Stepwise mutation of a nanobody against a Bacillota acetylglutamate kinase

The starting design was a 126-residue nanobody (VHH) that could not be placed with any confidence on its target, an acetylglutamate kinase from Bacillota. All structures and outcomes here are computed estimates of the interface and its quality, and none was measured in the lab.

Target sequence: MYNSNYANENICYTYNQIQLINEFRKLWEQHIMWTRSFIISLVNDLGDLDPVTTRLLRNPTDFANSLRPFYGNEKAAKFEQLLKDHLLIASQLVTAAKKGDTQAVDSLRKKWYENADQIAMFLAQINPYWNQQTWQMMLYEHLKLVENEAVTRISGQYNENVSLFDSMEKQALAMADQMSYGIINQFYIQ

Starting nanobody: QVQLVESGGGPVEAGGSLRLSCAASGRIDESYSLAWFRQAPGKEREFLSVLNGFLNRTSIADSVKGRFTMSRDPAKITVYLQMNGLKPEDTAVYYCAAYDVYNTLEDVRNGEYLDWGQGTQVTVSS

Backbone model:
């Protein structure tokens, strides 16, 4: 059992709980790291764009594989598709932003936030510990950070671009912890 | 499953042009990749070009660069191979293939999500 250092809070996690927490932290970290790698390669026309894209697109499948033991094939496949759509819209938005096509960016941003709404709604439907409004707010913050990452990369604001990732990582790990805590509580993981 | 139907092949004289089509249907969307291959008699299948559906980018093999170009119809899942300056050595069966870019590298290497069309014959006379 690992103990928290927080005053007035005596939290002990089991090995199984820590493994689940670690698994989702890895998945969300890989999500933002491969997204960053993708944006860099896409914006700068790097020769590794194709393999970076393939690796990024494994991330929805990896999420689905981690969810499947708890939620079954149908629900895991639904989340996988929602996350694939999220990445497709992101790719289209960054491409439009690189071209300076502001009308396309505005249209794609609306689709992107609608996709986030669908993810939040789906998560709330399958786990009562996953609050829909909380997930919507977290996903909206995530989308805003990713768009700022793309914009700062395109405009050559590299110090701000690199600094943004610390914020994105903290935010992504908060989403990871919400996801794993919801599973721990719903399924009584001990 | 994905169904692929190639068309537009046939006989053509050296120096001539042909435009091949591949219409895709079934469980496929705009993020799928579509590729052209060819196989001459007694030879192994040769990669020619690919449209990466996720990135909406094309690439083409060096052996046919400058003579062949690939394009797509944005209104439907259809890709084209425009072949110019045809030579007798271009005589082959031309195949369309599809794969989901979302699949793992091992899945792609094993061919588990690679769907093939029936092929269309191109015969270039000298």
């Amino acid at each position: 059992m690992y103990n928290s250092n927080y005053a007035n809070e005596n939290i002990c996690y089991t090995y199984n709980q820590i493994q689940l927490i670690n698994e989702f932290r890895k998945l969300w970290e890989q999500h933002i790291m491969w997204t960053r790698s993708f944006i860099i390669s896409l914006v700068n026309d790097l020769g590794d764009l194709d393999p970076v894209t393939t690796r990024l697109l494994r991330n929805p499948t990896d999420f689905a594989n981690s969810l499947r033991p708890f939620y079954g094939n149908e629900k895991a496949a639904k989340f996988e598709q929602l996350l694939k759509d999220h990445l497709l819209i992101a790719s289209q938005l960054v491409t439009a932003a690189k071209k300076g096509d502001t009308q396309a960016v505005d249209s794609l941003r609306k689709k992107w936030y609608e996709n986030a709404d669908q993810i939040a709604m789906f998560l709330a439907q399958i786990n009562p510990y996953w609050n829909q409004q909380t997930w919507q707010m977290m996903l909206y913050e995530h989308l805003k950070l990713v768009e700022n990452e793309a914009v700062t990369r395109i405009s050559g604001q590299y110090n701000e671009n690199v600094s943004l990732f610390d914020s994105m990582e903290k935010q992504a790990l908060a989403m990871a912890d919400q996801m794993s805590y919801g599973i721990i509580n719903q399924f009584y993981i001990q | 499953q994905v169904q692929l139907v190639e068309s537009g092949g046939g006989p053509v004289e050296a120096g001539g042009s042909l435009r091949l089509s591949c219409a895709a249907s079934g469980r496929i969307d705009e993020s799928y990749s579509l590729a052209w291959f060819r196989q001459a008699p007694g030879k192994e299948r040769e990669f020619l070009s690919v449209l990466n559906g996720f990135l909406n980018r094309t690439s083409i093999a060096d052996s046919v660069k400058g003579r062949f170009t690939m394009s797509r119809d944005p209104a439907k899942i259809t890709v084209y191979l425009q072949m110019n300056g045809l030579k007798p050595e271009d005589t082959a069966v031309y195949y369309c293939a599809a794969y989901d870019v979302y699949n793992t590298l091992e899945d792609v290497r094993n061919g588990e999500y690679l769907d093939w069309g029936q092929g269309t014959q191109v015969t270039v006379s000298s």

Residues are numbered sequentially along each chain, not by an antibody scheme. Each step made one mutation in the parent sequence, meaning the best design up to that point, and was compared with it.

The first step, F54T in CDR2, came out behind in the prediction. It exchanged a large aromatic ring for a small, branched side chain with a hydroxyl. Losing hydrophobic surface may have been the cost, but neither version had a reliable pose in which to check that. The parent sequence kept F54.

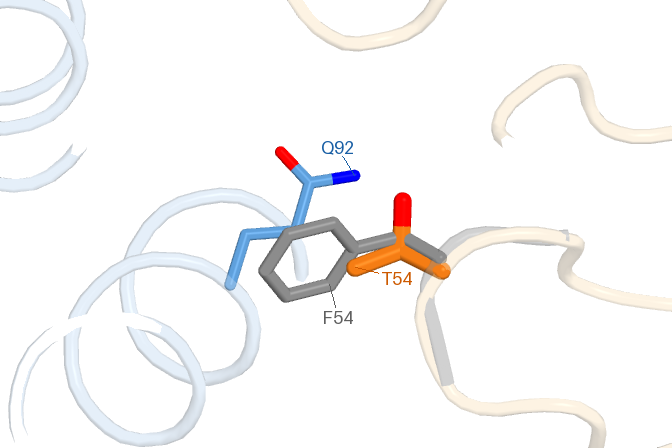
Binder F54T near target Q92, with the old binder laid onto the new pose, the old side chain in gray, the new one in orange and target residues in blue. Here and below, any dashes link polar atoms that lie close in one sampled model; the discussion ignores those that don't recur across predictions.

R57I, also in CDR2, was computed to be unfavorable and was dropped. Isoleucine has neither the positive charge nor the side-chain hydrogen bond donors of arginine. With the nanobody's placement uncertain before and after, the result could not be tied to a particular contact.

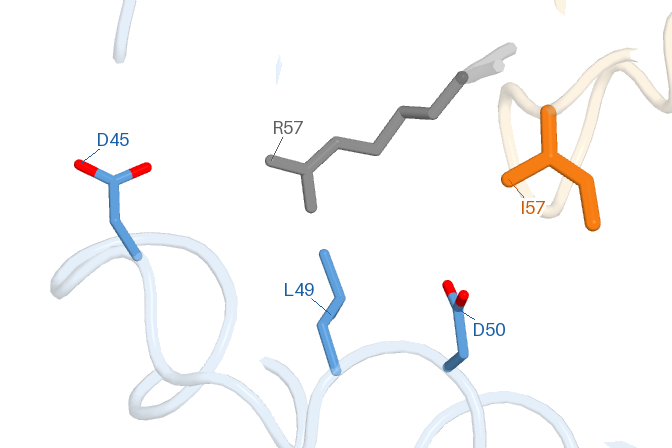
Binder R57I with target D45, L49 and D50.

Next came F54H, which also fell behind the parent sequence in the prediction. Histidine retains a flat ring but is smaller and much more polar than phenylalanine. The pose remained unresolved, so this was only a hint that a ring alone was not enough at this position.

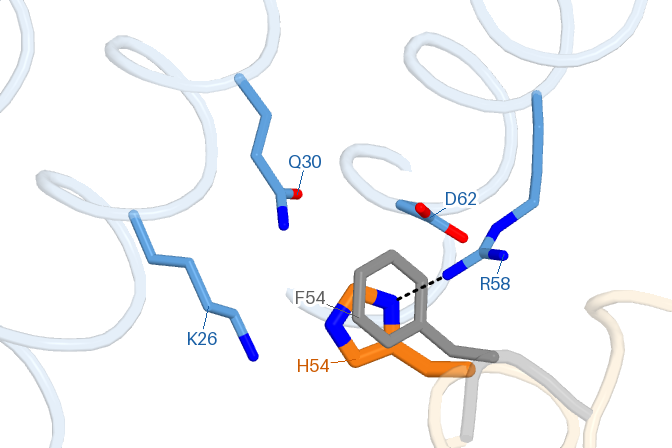
Binder F54H with target K26, Q30, R58 and D62, the old binder laid onto the new pose.

In CDR1, E30F gave an unfavorable computed result. The mutation removed a negative charge and put a bulky hydrophobic group in its place. Neither design had trustworthy contacts to show which change mattered, and E30 stayed.

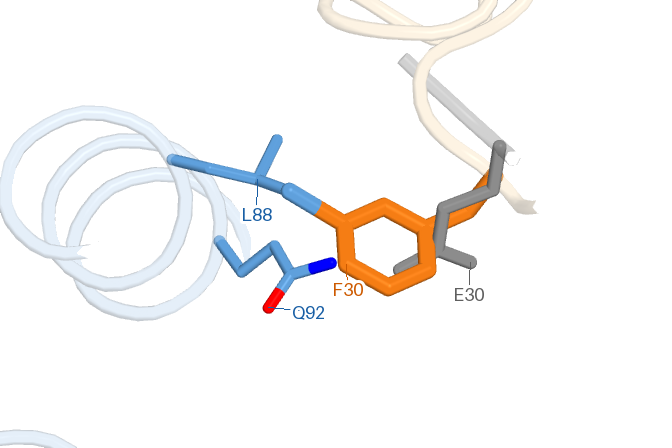
Binder E30F beside target L88 and Q92.

L105S in CDR3 came out about level with the parent sequence. Going from leucine to a small polar residue is a substantial chemical change, yet it made little difference to a design that still had no settled position on the target. The leucine was retained.

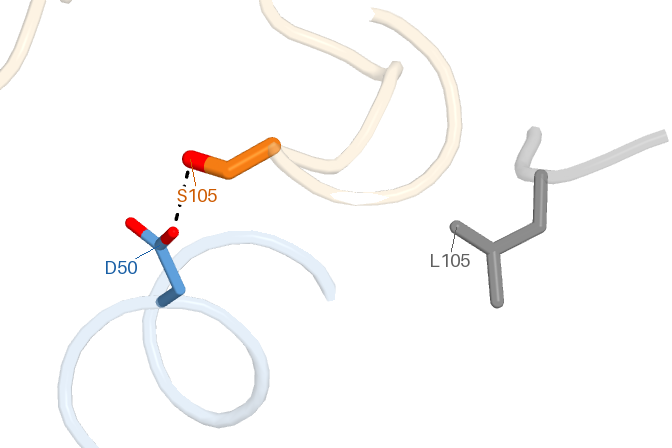
Binder L105S near target D50, with the old binder superimposed on the new pose.

The prediction put V101L, another CDR3 mutation, behind the parent sequence. Leucine is one carbon larger than valine and branches farther from the backbone, which can alter how a loop packs. No dependable pose was available to explain the loss, and V101 remained.

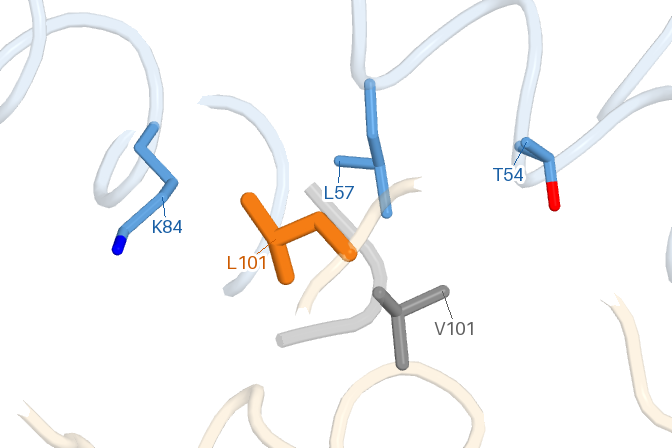
Binder V101L with target T54, L57 and K84.

Back in CDR2, N52S was computed to be unfavorable and was not carried forward. Serine can still form hydrogen bonds, but it has less reach than asparagine and offers a hydroxyl in place of an amide. That explanation was tentative, since neither version docked convincingly.

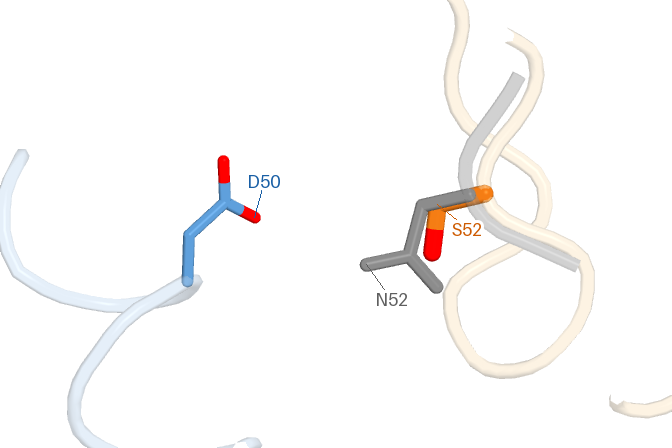
Binder N52S next to target D50.

R57S came out behind in the prediction as well, again without a well-defined complex. A hydrophobic and a small polar replacement had now both done worse than arginine, suggesting that its length or charge was useful. The starting design was still the parent sequence.

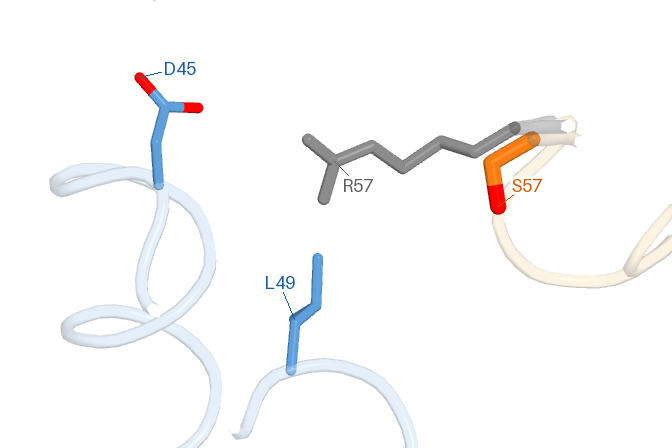
Binder R57S with target D45 and L49.

L55T in CDR2 came out ahead in the prediction and became the new parent sequence. Whereas the leucine version had no reliable placement, this one adopted a defined pose, with binder T55 resting against target L49. Threonine is shorter and more polar than leucine but still offers a methyl group for packing. The smaller residue may have let the loop seat properly, although there were no earlier contacts to compare. In this pose the neighboring binder F54 lay in a largely hydrophobic patch on the target's helices, and binder R57 reached target D45 in a loop.

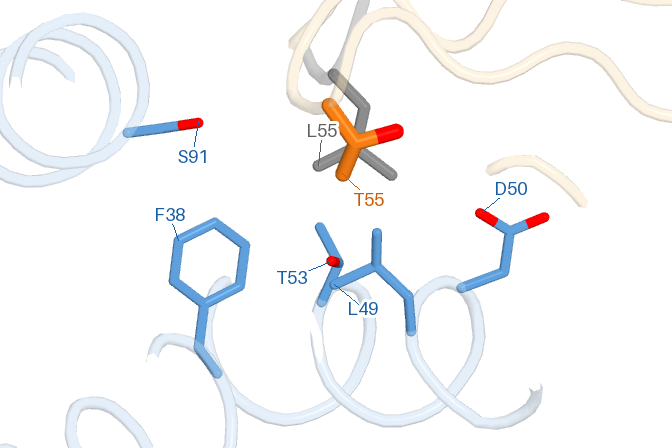
Binder L55T among target F38, L49, D50, T53 and S91.

On that background, S59R in CDR2 was computed to be favorable and was kept. The serine had only grazed target D50, and the arginine did no more, while the hydrogen bond from binder N52 to target D50 was lost. The contacts therefore did not account for the gain. A positive charge near the aspartate may have helped electrostatically, but no salt bridge was seen at this step.

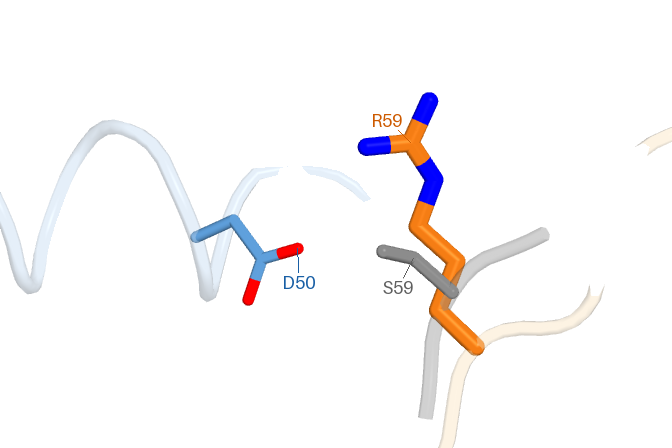
Binder S59R beside target D50.

R109K in CDR3 left the prediction essentially unchanged. Neither arginine nor lysine made a consistent contact with the target, and the swap preserved the positive charge, so a neutral result made sense. The parent sequence kept R109.

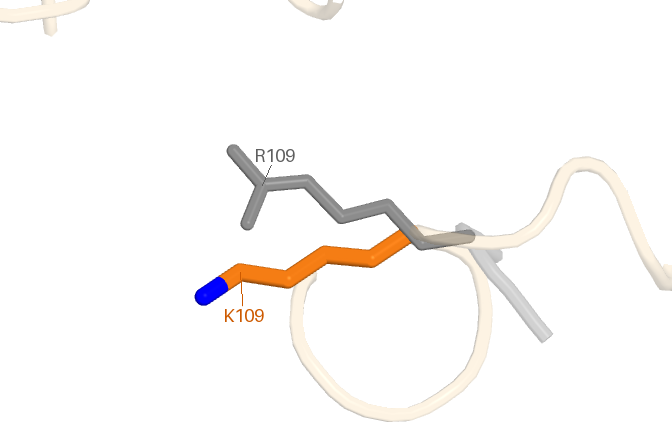
Binder R109K, with no target residue close enough to be drawn.

With F54I, the design came out far behind in the prediction. In the parent sequence, the phenylalanine nestled against target F38, T53, L57, L87, L88 and S91, and its backbone formed a hydrogen bond to target S91. The isoleucine variant could no longer be placed confidently and was discarded. Because isoleucine is also strongly hydrophobic, the likely requirement was the size and flat shape of the phenyl ring, which could span this patch in a way that a shorter, branched side chain could not.

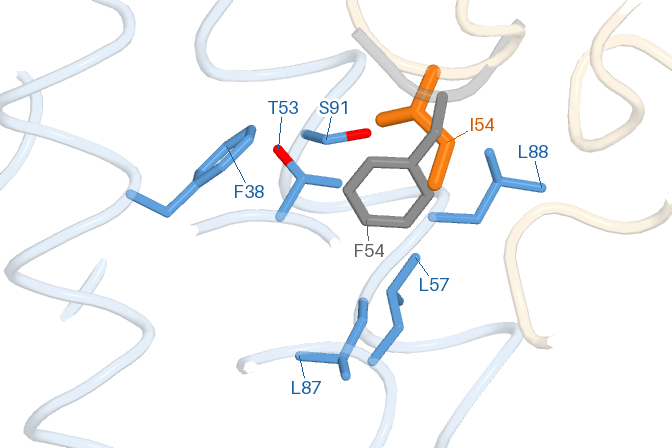
Binder F54I with target F38, T53, L57, L87, L88 and S91.

F54Q was likewise computed to be strongly unfavorable. The ring's packing was given up, and the defined pose went with it. Glutamine has reasonable length, but its amide would probably be poorly satisfied among the target's leucines and phenylalanine. Together with the threonine, histidine and isoleucine results, this pointed to a need for a side chain that was large, flat and nonpolar all at once, and F54 stayed.

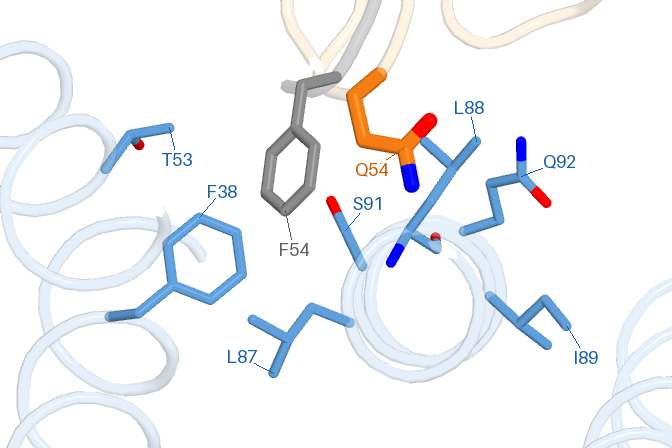
Binder F54Q laid onto the earlier design's pose, with target F38, T53, L87, L88, I89, S91 and Q92.

R57A dropped a long way behind the parent sequence in the prediction and was not kept. The arginine had formed a salt bridge with target D45 and a hydrogen bond to the backbone of target L42. Alanine's methyl group can do neither, and the variant lost its clear placement. The arginine had also sat close to the positive charge of target K98, but its interactions apparently outweighed any repulsion. That reading also fitted the earlier losses with isoleucine and serine.

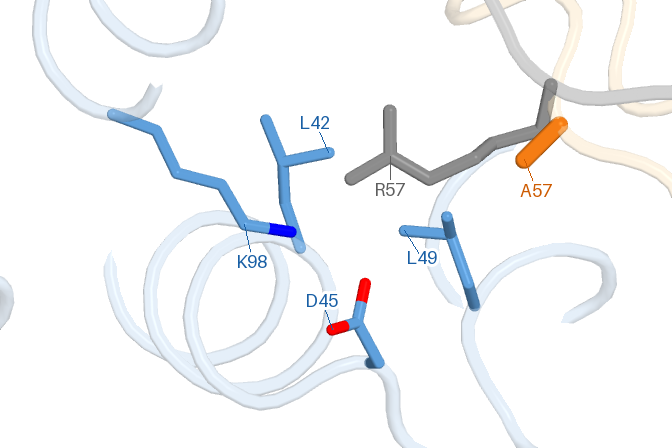
Binder R57A with target L42, D45, L49 and K98.

In CDR1, S31K was computed to be favorable and joined L55T/S59R in the parent sequence. The serine had made no lasting contact with the target, whereas the lysine formed a salt bridge with target D85. The gain plausibly came from having both the reach and the charge to engage an acidic residue on the same helical stretch as target L87 and L88, beside the hydrophobic patch.

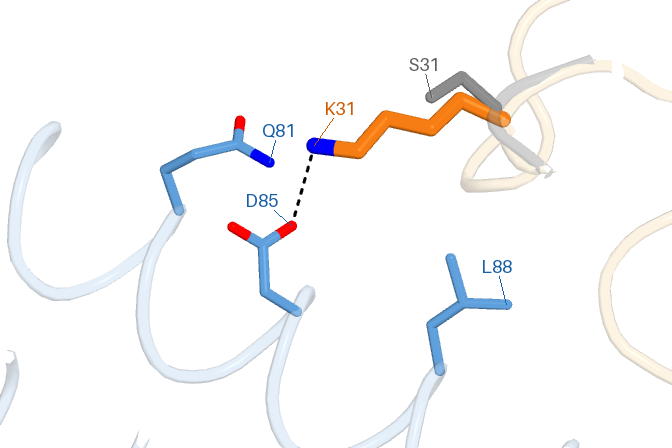
Binder S31K with target Q81, D85 and L88.

T104D in CDR3 came out ahead in the prediction and was carried forward. The threonine had packed against target T54, and the aspartate kept that contact while adding a hydrogen bond to the same residue. A carboxylate is a good acceptor for a threonine hydroxyl. Elsewhere, binder N52 regained its hydrogen bond to target D50, and binder R109 formed a salt bridge with that aspartate. The benefit may thus have come from the new local bond, from a small adjustment of the surrounding interface, or from both.

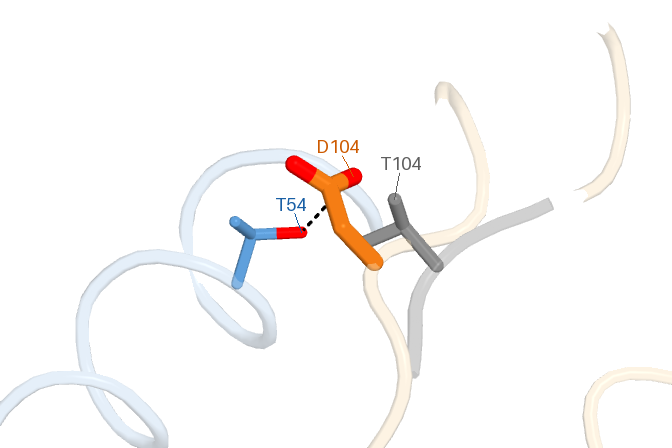
Binder T104D against target T54.

The best design overall carried S31K/L55T/S59R/T104D. It came out far ahead of the starting nanobody in the prediction, although confidence in its modelled interface was only moderate.

Final nanobody: QVQLVESGGGPVEAGGSLRLSCAASGRIDEKYSLAWFRQAPGKEREFLSVLNGFTNRTRIADSVKGRFTMSRDPAKITVYLQMNGLKPEDTAVYYCAAYDVYNDLEDVRNGEYLDWGQGTQVTVSS

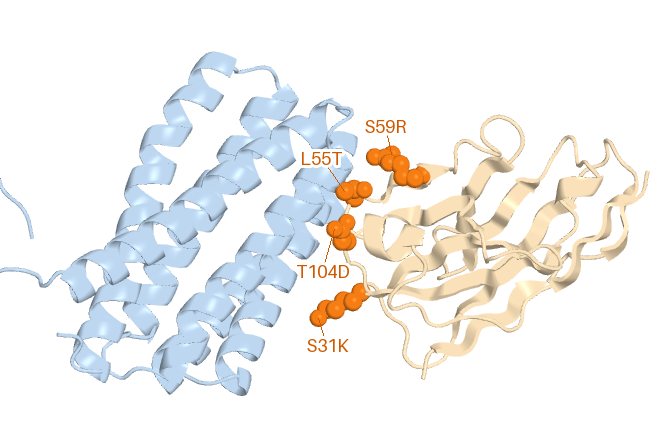
The whole final complex, with the target in pale blue, the binder in pale orange and the side chains of S31K/L55T/S59R/T104D as orange spheres.

Against this target, the predictions favored a hydrophobic anchor surrounded by polar and charged contacts. The anchor was binder F54, lying against target F38, T53, L57, L87, L88 and S91. The other key position was binder R57, whose long, positive side chain suited target D45 and the backbone of target L42. Every replacement tried at these two positions came out behind. Between them, binder position 55 did better with a compact threonine than with leucine, and in the final model it packed against target L49 and T53.

Around that core, the predictions favored positive charges and hydrogen bond donors facing the target's aspartates. Target D85 paired with binder K31 and formed a hydrogen bond with binder Y102, which also lay against target K84 and L88. Target D50 ended up with salt bridges to binder R59 and R109 and a hydrogen bond from binder N52. Binder L105 touched it too, though serine had done about as well there in the starting design. Acidic side chains suited other spots: binder D104 formed a hydrogen bond with target T54, and binder E30 engaged target Q92 and K111. Y102 was never mutated, so its role rested on the modelled contacts alone.

The changes to avoid, as far as the predictions went, were a smaller or more polar residue at binder position 54, a shorter, uncharged one at 57, and serine at 52. Extra hydrophobic bulk in the form of E30F or V101L was also computed to be unfavorable in the starting design. The favored pattern was to preserve the phenylalanine and arginine in CDR2, keep position 55 compact, and match the polar rim of the site with side chains of suitable charge and reach.